# Engineering a nanobody against a ParB/Sulfiredoxin domain-containing protein

A lone histidine, able to donate or accept a hydrogen bond, lies on a helix at the site examined here. The target is a ParB/Sulfiredoxin domain-containing protein from Thermodesulfobacteriota, possibly just one domain of it.

Target sequence: MLKKKSKLLSVNKNYVPSSDDDGDELYRNGIFVFNITKMIEYVCKHKDEIVLESIEVKAYRKGFSELTESHIDKTDVASPIILAEISPGRYNVINGNHRLEKAYRMEMEYITAYKLKPEQHMPFLTSLKAYHAYIEYWNSKIKDGIL

Starting nanobody (VHH): QVQLVESGGGLVQPGGSLRLSCAASGSFFRIADHGWYRQAPGKQRELVAHIDSDGSTNYADSVKGRFTISRDNAKNTVYLQMNSLKPEDTAVYYCNEGFNFGGGPIDYWDEEDTSWGQGTQVTVSS

Co-folded model of the target and the binder:
């Protein structure tokens, strides 16, 4: 049973995937590619509208990613990471994996994170295919929102 | 609910080959990550091979160059081609399907979005 009340997502017929402008950084996970540069700009402009929470480092340090050791050393663990809600109530790290790894190595219990809801992160997908797939997956989880 | 069915296991001599298949019943095969894991008696389950939704693969060091993971989106099926088999490859092999939109290819981090098969036995007898 779902602990949160989540709504079905509707396809916006006017949806336009985020562009990959010169110099933008992308976060890639299979077909789900986010424009991180634009997402960070959005977060900076809308801080008051975005949930900011302490999250457990161990809960979100999930699996091994290719991480650059020198980059880990240079990160600032006080800077919030970014989580995106990928299915109802479930959030994944889409920015800040190096900070999270550093926090884990420092044995920190918690780190601060912005938590983006679907309407806040979907504009930064770079593919129409991914946008449709995400909505179908999200809605299937609500319909399956079964004990 | 996704159901995963492994097949293709069996008894094989060292140096032989097997091809495992994992048929998935869900509608979201194309956007998921898939993996093959194995568990020998008395040991922890370990990653063997992983493939993400855009086709990128990763392998355990112990199987690199001998095993190949692949998938067929039209058949909703993941394969593990195992060549040059060794007695130490003896294990129950499990496939999984997970929706890892931000984690890495190795992590089964979200049990609610990960499905596992029941496993198929591979025995390499010297």
């Amino acid at each position: 049973m779902l602990k949160k009340k989540s709504k079905l997502l509707s396809v916006n017929k006017n949806y336009v995937p985020s562009s990959d402008d010169d110099g933008d950084e992308l976060y890639r996970n299979g077909i789900f590619v986010f424009n991180i540069t634009k997402m960070i700009e959005y977060v900076c402009k809308h801080k008051d509208e975005i949930v900011l929470e302490s999250i457990e480092v161990k809960a979100y340090r999930k699996g091994f990613s290719e991480l650059t050791e020198s980059h880990i050393d240079k990160t600032d663990v006080a800077s919030p990471i970014i989580l995106a809600e990928i299915s109802p109530g479930r959030y994944n790290v889409i920015n800040g994996n190096h900070r999270l790894e550093k926090a884990y190595r420092m044995e920190m219990e918690y780190i601060t994170a912005y938590k983006l809801k679907p309407e806040q992160h979907m504009p930064f997908l770079t593919s129409l295919k991914a946008y449709h797939a995400y909505i179908e997956y999200w809605n299937s989880k609500i319909k399956d929102g079964i004990l | 609910q996704v159901q995963l069915v492994e097949s293709g296991g069996g008894l094989v001599q060292p140096g032989g080959s097997l091809r495992l298949s994992c048929a998935a019943s869900g509608s979201f095969f194309r956007i998921a990550d898939h993996g093959w894991y194995r568990q020998a008696p008395g040991k922890q389950r370990e990653l063997v091979a992983h493939i993400d939704s855009d086709g990128s693969t990763n392998y355990a060091d112990s199987v690199k160059g001998r095993f190949t993971i692949s998938r067929d989106n039209a058949k909703n099926t993941v394969y593990l081609q195992m060549n040059s088999l060794k007695p130490e490859d003896t294990a129950v092999y499990y496939c999984n399907e997970g929706f890892n939109f931000g984690g890495g290819p190795i992590d089964y981090w979200d049990e609610e979005d990960t499905s596992w098969g029941q496993g198929t036995q591979v025995t390499v007898s010297s």

All structures and binding changes here are computed, not measured. Residues are numbered sequentially along each chain, without an antibody numbering scheme. Each step mutates the parent, meaning the best design so far.

## Step 1: D110E and D113Y

D110E lengthens an acidic side chain in CDR3, and D113Y replaces another with an aromatic ring. The starting nanobody has no reliable placement on the target, so the old contacts are unknown. Given these mutations, the variant is expected to fall short of the parent in binding. Its placement is also uncertain, leaving no contacts to explain the result.

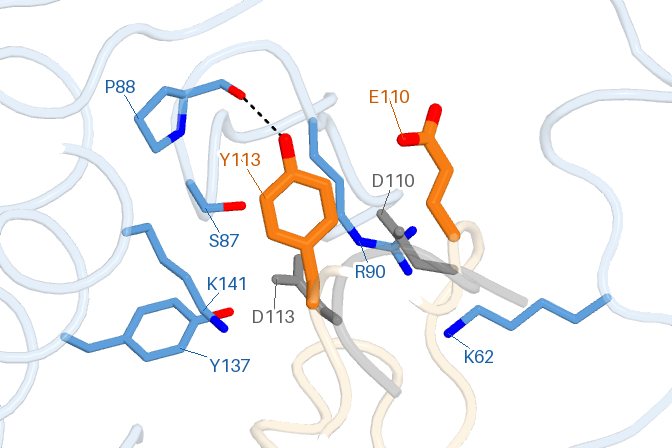
D110E and D113Y, with old side chains gray, new ones orange, and target residues including K62, R90 and Y137 blue. Dashes in these pictures mark polar contacts in a single prediction; only those that persist from model to model count as bonds in the text.

## Step 2: I31D, S53R, G102R and G103L

These mutations put a charge in each CDR and replace two flexible glycines, all at positions with no known partners. Their predicted effect is to reduce binding. The pose is still unresolved, so the cause is unclear, and the starting design remains the parent.

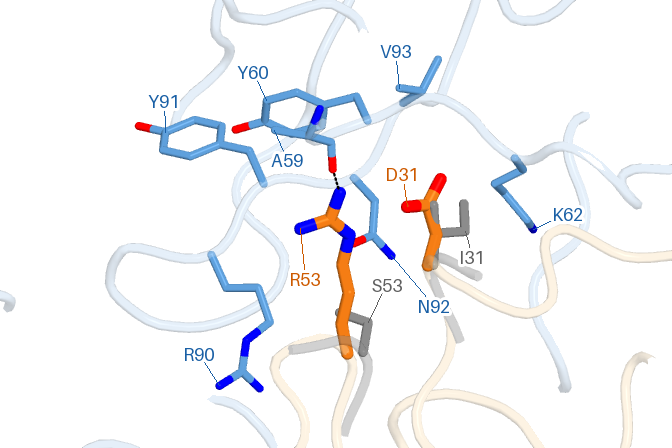
I31D and S53R with target Y60, K62 and R90, the old binder laid onto the new pose.

## Step 3: S56R, F101Y, G103K and I106P

S56R adds a positive charge to CDR2, while F101Y, G103K and I106P give CDR3 a hydroxyl, a charge and a rigid ring. The old contacts are again unknown. With these mutations, the binder is predicted to hold the target more firmly, and it becomes the parent.

A defined interface emerges. Y101 nestles among target F32, F34, A84, I86, H121, L125 and Y134. It hydrogen bonds to the histidine, H121, and makes a backbone hydrogen bond with target N92. K103 rests against target K62 and N92, R56 lies against the like-charged target R28, and P106 has no lasting contact. Tyrosine plausibly suits a hydrophobic pocket containing a polar partner, but the four mutations share the credit.

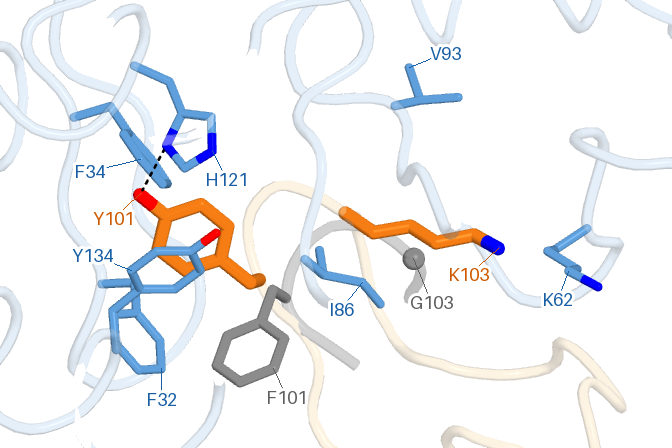
F101Y and G103K with target F32, F34, K62, H121 and Y134.

## Step 4: R30S and P105I

R30S shortens a CDR1 residue with no persistent contact, and P105I replaces a CDR3 proline lying against target F64. With both introduced, predicted affinity rises sharply, and both are carried forward.

I105 forms a hydrogen bond with target F64, backbone to backbone, and G102 gains a backbone bond to target Y27. S30 finds no stable partner. Isoleucine supplies the amide hydrogen that proline lacks, which may help the loop settle, although R30S could contribute indirectly.

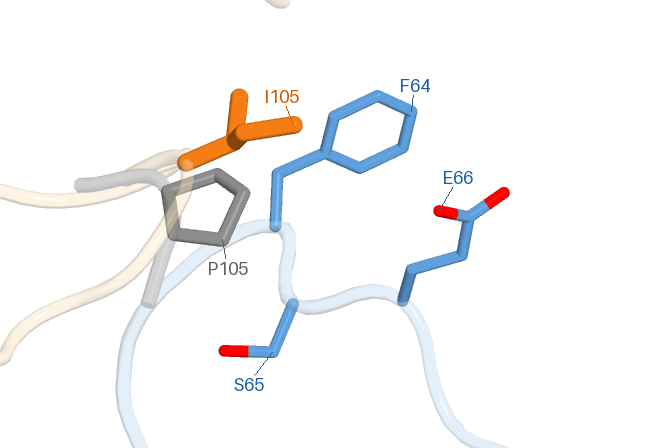
P105I with target F64, S65 and E66.

## Step 5: R56S and K103G

Both mutations restore starting residues. R56 lies against target R28, while K103 touches target N92 and makes a backbone hydrogen bond with target N29. Given these reversions, the variant is expected to bind less well than the parent, and it is set aside.

S56 loses the contact, and G103 only grazes the target. Any relief from separating two arginines appears to be outweighed by lost packing or a looser CDR3.

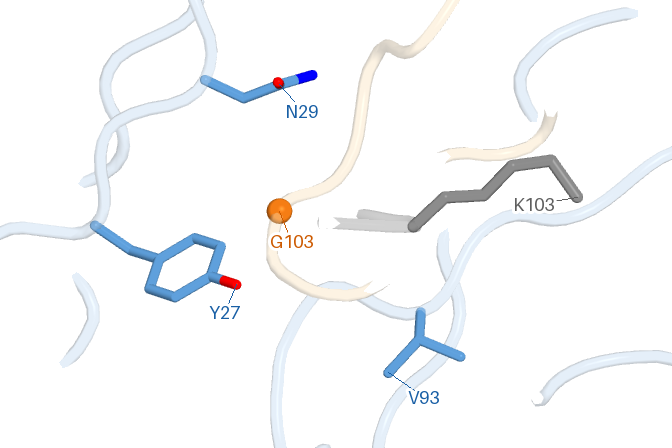
K103G with target Y27, N29 and V93, the old binder laid onto the new pose.

## Step 6: Y101F and E112D

Y101F removes the hydroxyl from the ring beside target H121. E112D shortens a residue that has a salt bridge to target R90 and a backbone hydrogen bond with target K141. What the pair does, in the prediction, is greatly reduce binding, so the parent stays.

The variant cannot be placed reliably. Losing the histidine bond, the reach to the arginine, or both could be responsible.

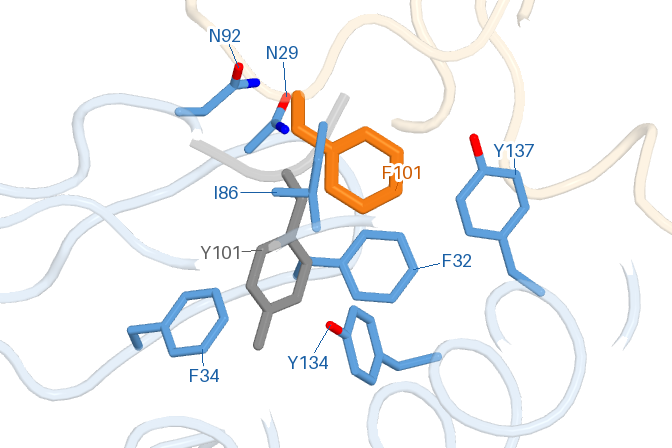
Y101F with target F32, F34, I86 and Y134.

## Step 7: G102R, Y108F, D110Y and E112Y

These mutations all fall in CDR3, where G102 makes backbone hydrogen bonds with target Y27 and N29, Y108 leans on target K62, and both acids pair with target R90. With the four changes, the modelled binder holds the target far less firmly and is dropped.

No dependable pose remains. Tyrosines cannot form the salt bridges, and arginine may crowd the loop's close approach.

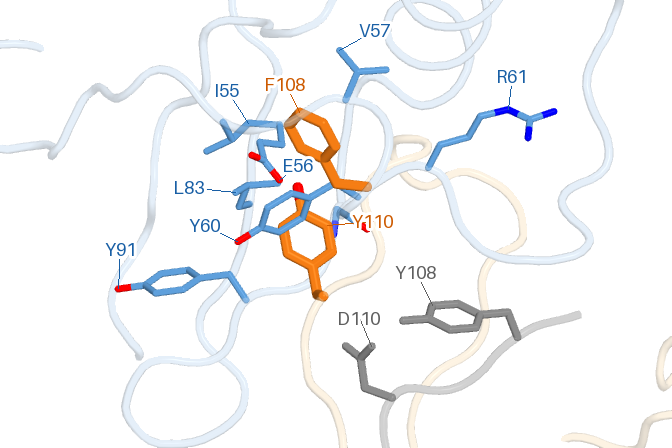
Y108F and D110Y with target Y60, R61 and Y91, the variant laid onto the parent's pose.

## Step 8: Y101F and I105P

These reversions alter the tyrosine bonded to target H121 and the isoleucine bonded to the backbone of target F64. With both introduced, computed affinity falls steeply, and neither is kept.

F101 still touches target F32 and I86, but now meets target N29 and Y137 and leaves the histidine. P105 makes no lasting contact. The two lost hydrogen bonds probably help position CDR3.

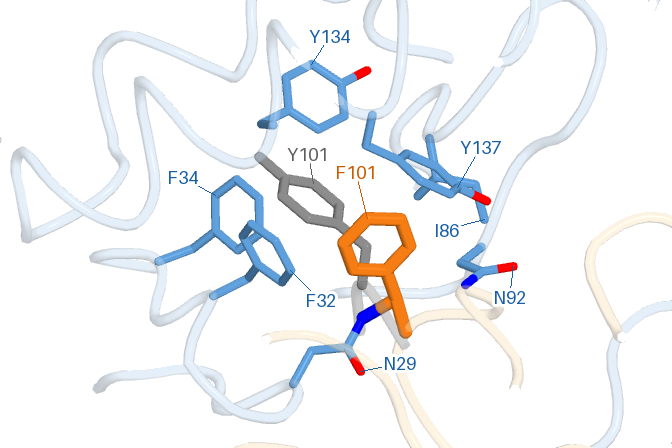
Y101F with target N29, F32, I86 and Y137.

## Step 9: R56S and D110V

R56S removes the arginine beside target R28, and D110V replaces an acid paired with target R90. Given these mutations, the variant is expected to fall far short of the parent in binding and is discarded.

S56 has no stable partner, V110 only brushes target R90, and binder E112 also loses its packing there. The likely cost is a weakened set of charge interactions around that arginine.

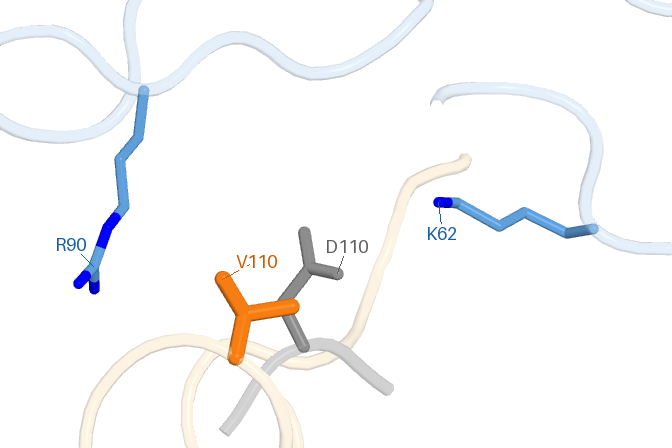
D110V with target K62 and R90.

## Step 10: S53M and Y101P

S53M enlarges a CDR2 serine that touches target I31 and hydrogen bonds to its backbone. Y101P replaces the ring in the pocket. The predicted effect is a large reduction in binding, and the parent stands.

The pose is uncertain, but proline presumably cannot fill the pocket, and methionine lacks serine's hydroxyl.

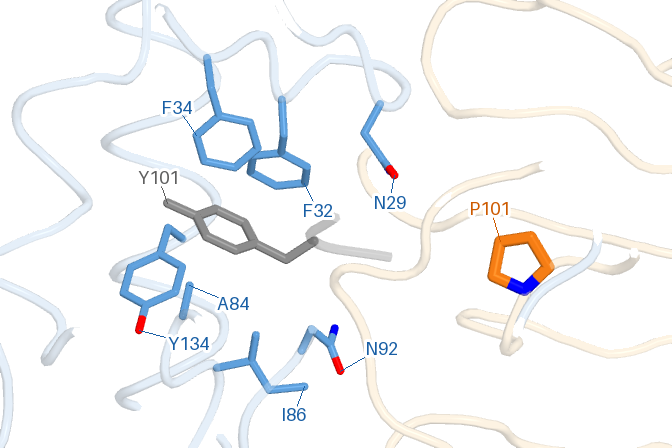
Y101P with target F32, F34 and I86, the variant laid onto the parent's pose.

## Step 11: F99D and G104A

F99D puts an acid where a ring meets target F32, Y134 and Y137. G104A adds a methyl group where the backbone bonds to target Y27 and N29. With these mutations, the binder is predicted to hold the target much less firmly, and both are left behind.

No trustworthy placement results. A charge among aromatic rings is probably costly, and alanine may distort the loop.

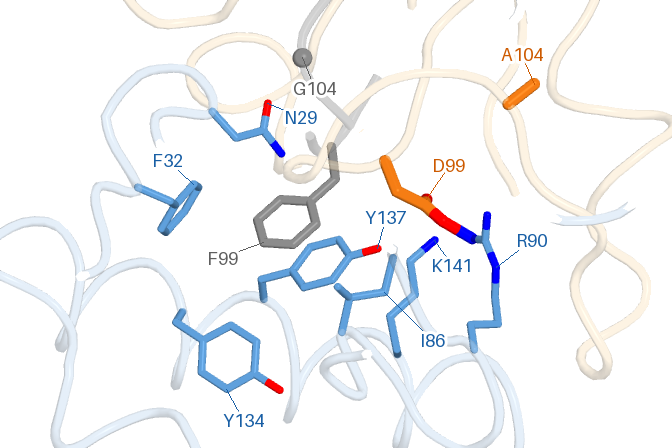
F99D and G104A with target N29, F32, Y134 and Y137.

## Step 12: D54N, Y101F, K103R and Y108N

Among the residues replaced, D54 forms a salt bridge with target R28, Y101 fills the pocket, K103 touches target N92, and Y108 meets target K62. With the four mutations introduced, predicted affinity falls sharply, leaving the parent unchanged.

N54 trades the salt bridge for a hydrogen bond to the backbone of target G30. F101 loses target H121, R103 reaches the backbone of target Y60, and N108 disengages. Mostly conservative changes seem to shift the whole interface, and the new bonds do not compensate.

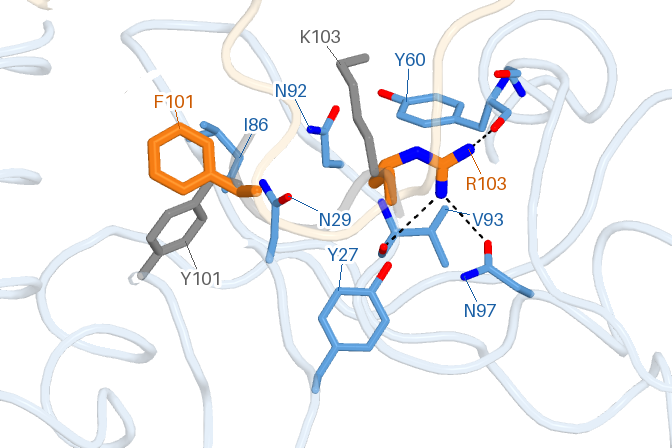
Y101F and K103R with target Y60, I86 and N92.

## Step 13: D52G and Y101G

These mutations strip away the CDR2 side chain resting on target G30 and the CDR3 ring in the pocket. Given both, the variant is expected to bind far more weakly than the parent and is not retained.

Its position is unresolved. An empty pocket and more mobile loops are plausible causes.

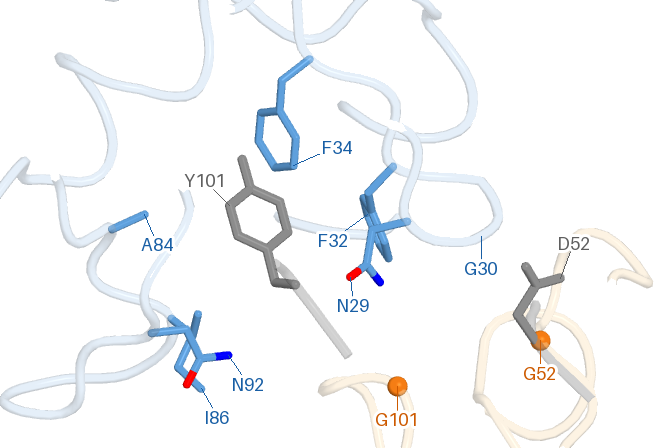
D52G and Y101G with target G30, F32 and F34, the variant laid onto the parent's pose.

## Step 14: I31K and Y108E

I31K replaces the binder's I31, a CDR1 residue touching the target's own I31 and A133. Y108E replaces the ring against target K62. What these mutations are predicted to do is boost binding, and the variant becomes the parent.

K31 keeps both contacts and adds a salt bridge to target E136. E108 scarcely reaches target K62, despite their opposite charges. Elsewhere, F99 gains contact with target I86, and Y101 with target I94. Lysine may suit this position because its hydrocarbon stem packs while its tip pairs with the acid, although it is not tested alone.

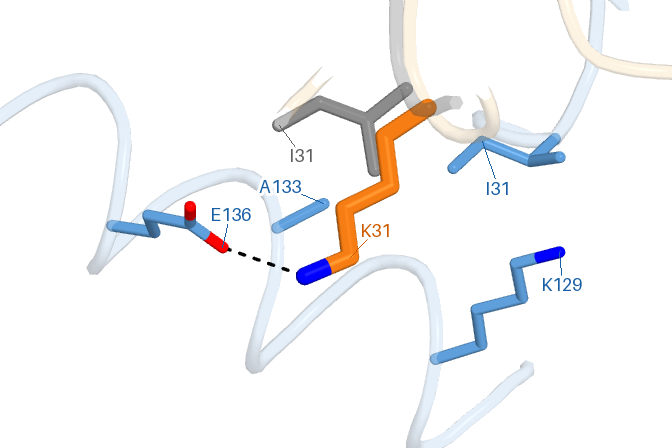
Binder mutation I31K with target I31, K129, A133 and E136.

## Step 15: F99V and N100H

F99V shrinks the side chain against target F32, I86 and Y137, and N100H replaces one that only skims target N29 and F32. With these mutations, the modelled binder holds the target far less firmly, so the parent is retained.

V99 keeps only target Y137. H100 gains a backbone hydrogen bond with target N29, but Y101 loses its bond to target H121 and its packing against target I94 and L125. The tyrosine's fit appears to depend on its neighbors.

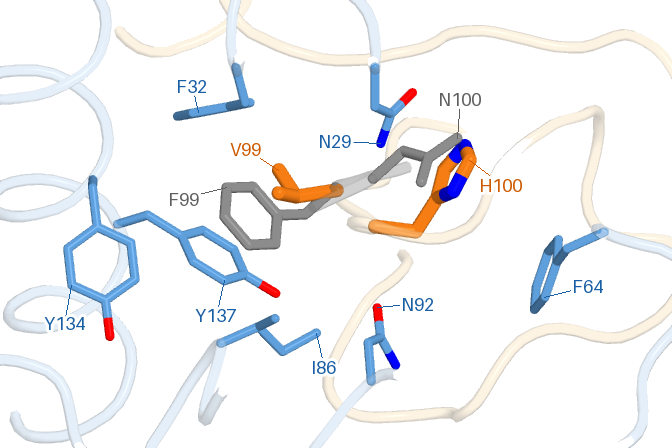
F99V and N100H with target N29, F32, I86 and Y137.

## What this target wants from a binder

The best design comes from step 14 and is predicted to bind far better than the start. It carries R30S, I31K, S56R, F101Y, G103K, P105I, I106P and Y108E.

Final sequence: QVQLVESGGGLVQPGGSLRLSCAASGSFFSKADHGWYRQAPGKQRELVAHIDSDGRTNYADSVKGRFTISRDNAKNTVYLQMNSLKPEDTAVYYCNEGFNYGKGIPDEWDEEDTSWGQGTQVTVSS

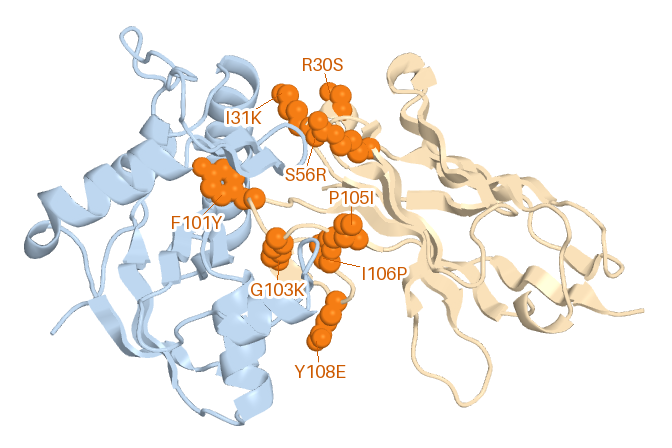
The final complex, with the target pale blue, the binder pale orange, and side chains that differ from the start as orange spheres.

Because the mutations come in groups, preferences at single positions are inferences. The predictions favor an interface carried by CDR3, with tyrosine at 101 filling the hydrophobic pocket and bonding to target H121, supported by an aromatic ring at 99. They favor glycines at 102 and 104 around lysine at 103, bringing the backbone close to target Y27 and N29, and a residue with a backbone amide hydrogen at 105.

Around this core, acids at 110, 112 and 113 pair with target R90, lysine at 31 complements target E136, and short polar residues at 52 to 54 fit against target G30 and I31. The predictions disfavor replacing Y101, even with phenylalanine, shrinking or charging F99, enlarging the glycines at 102 and 104, and neutralizing the acids that face target R90.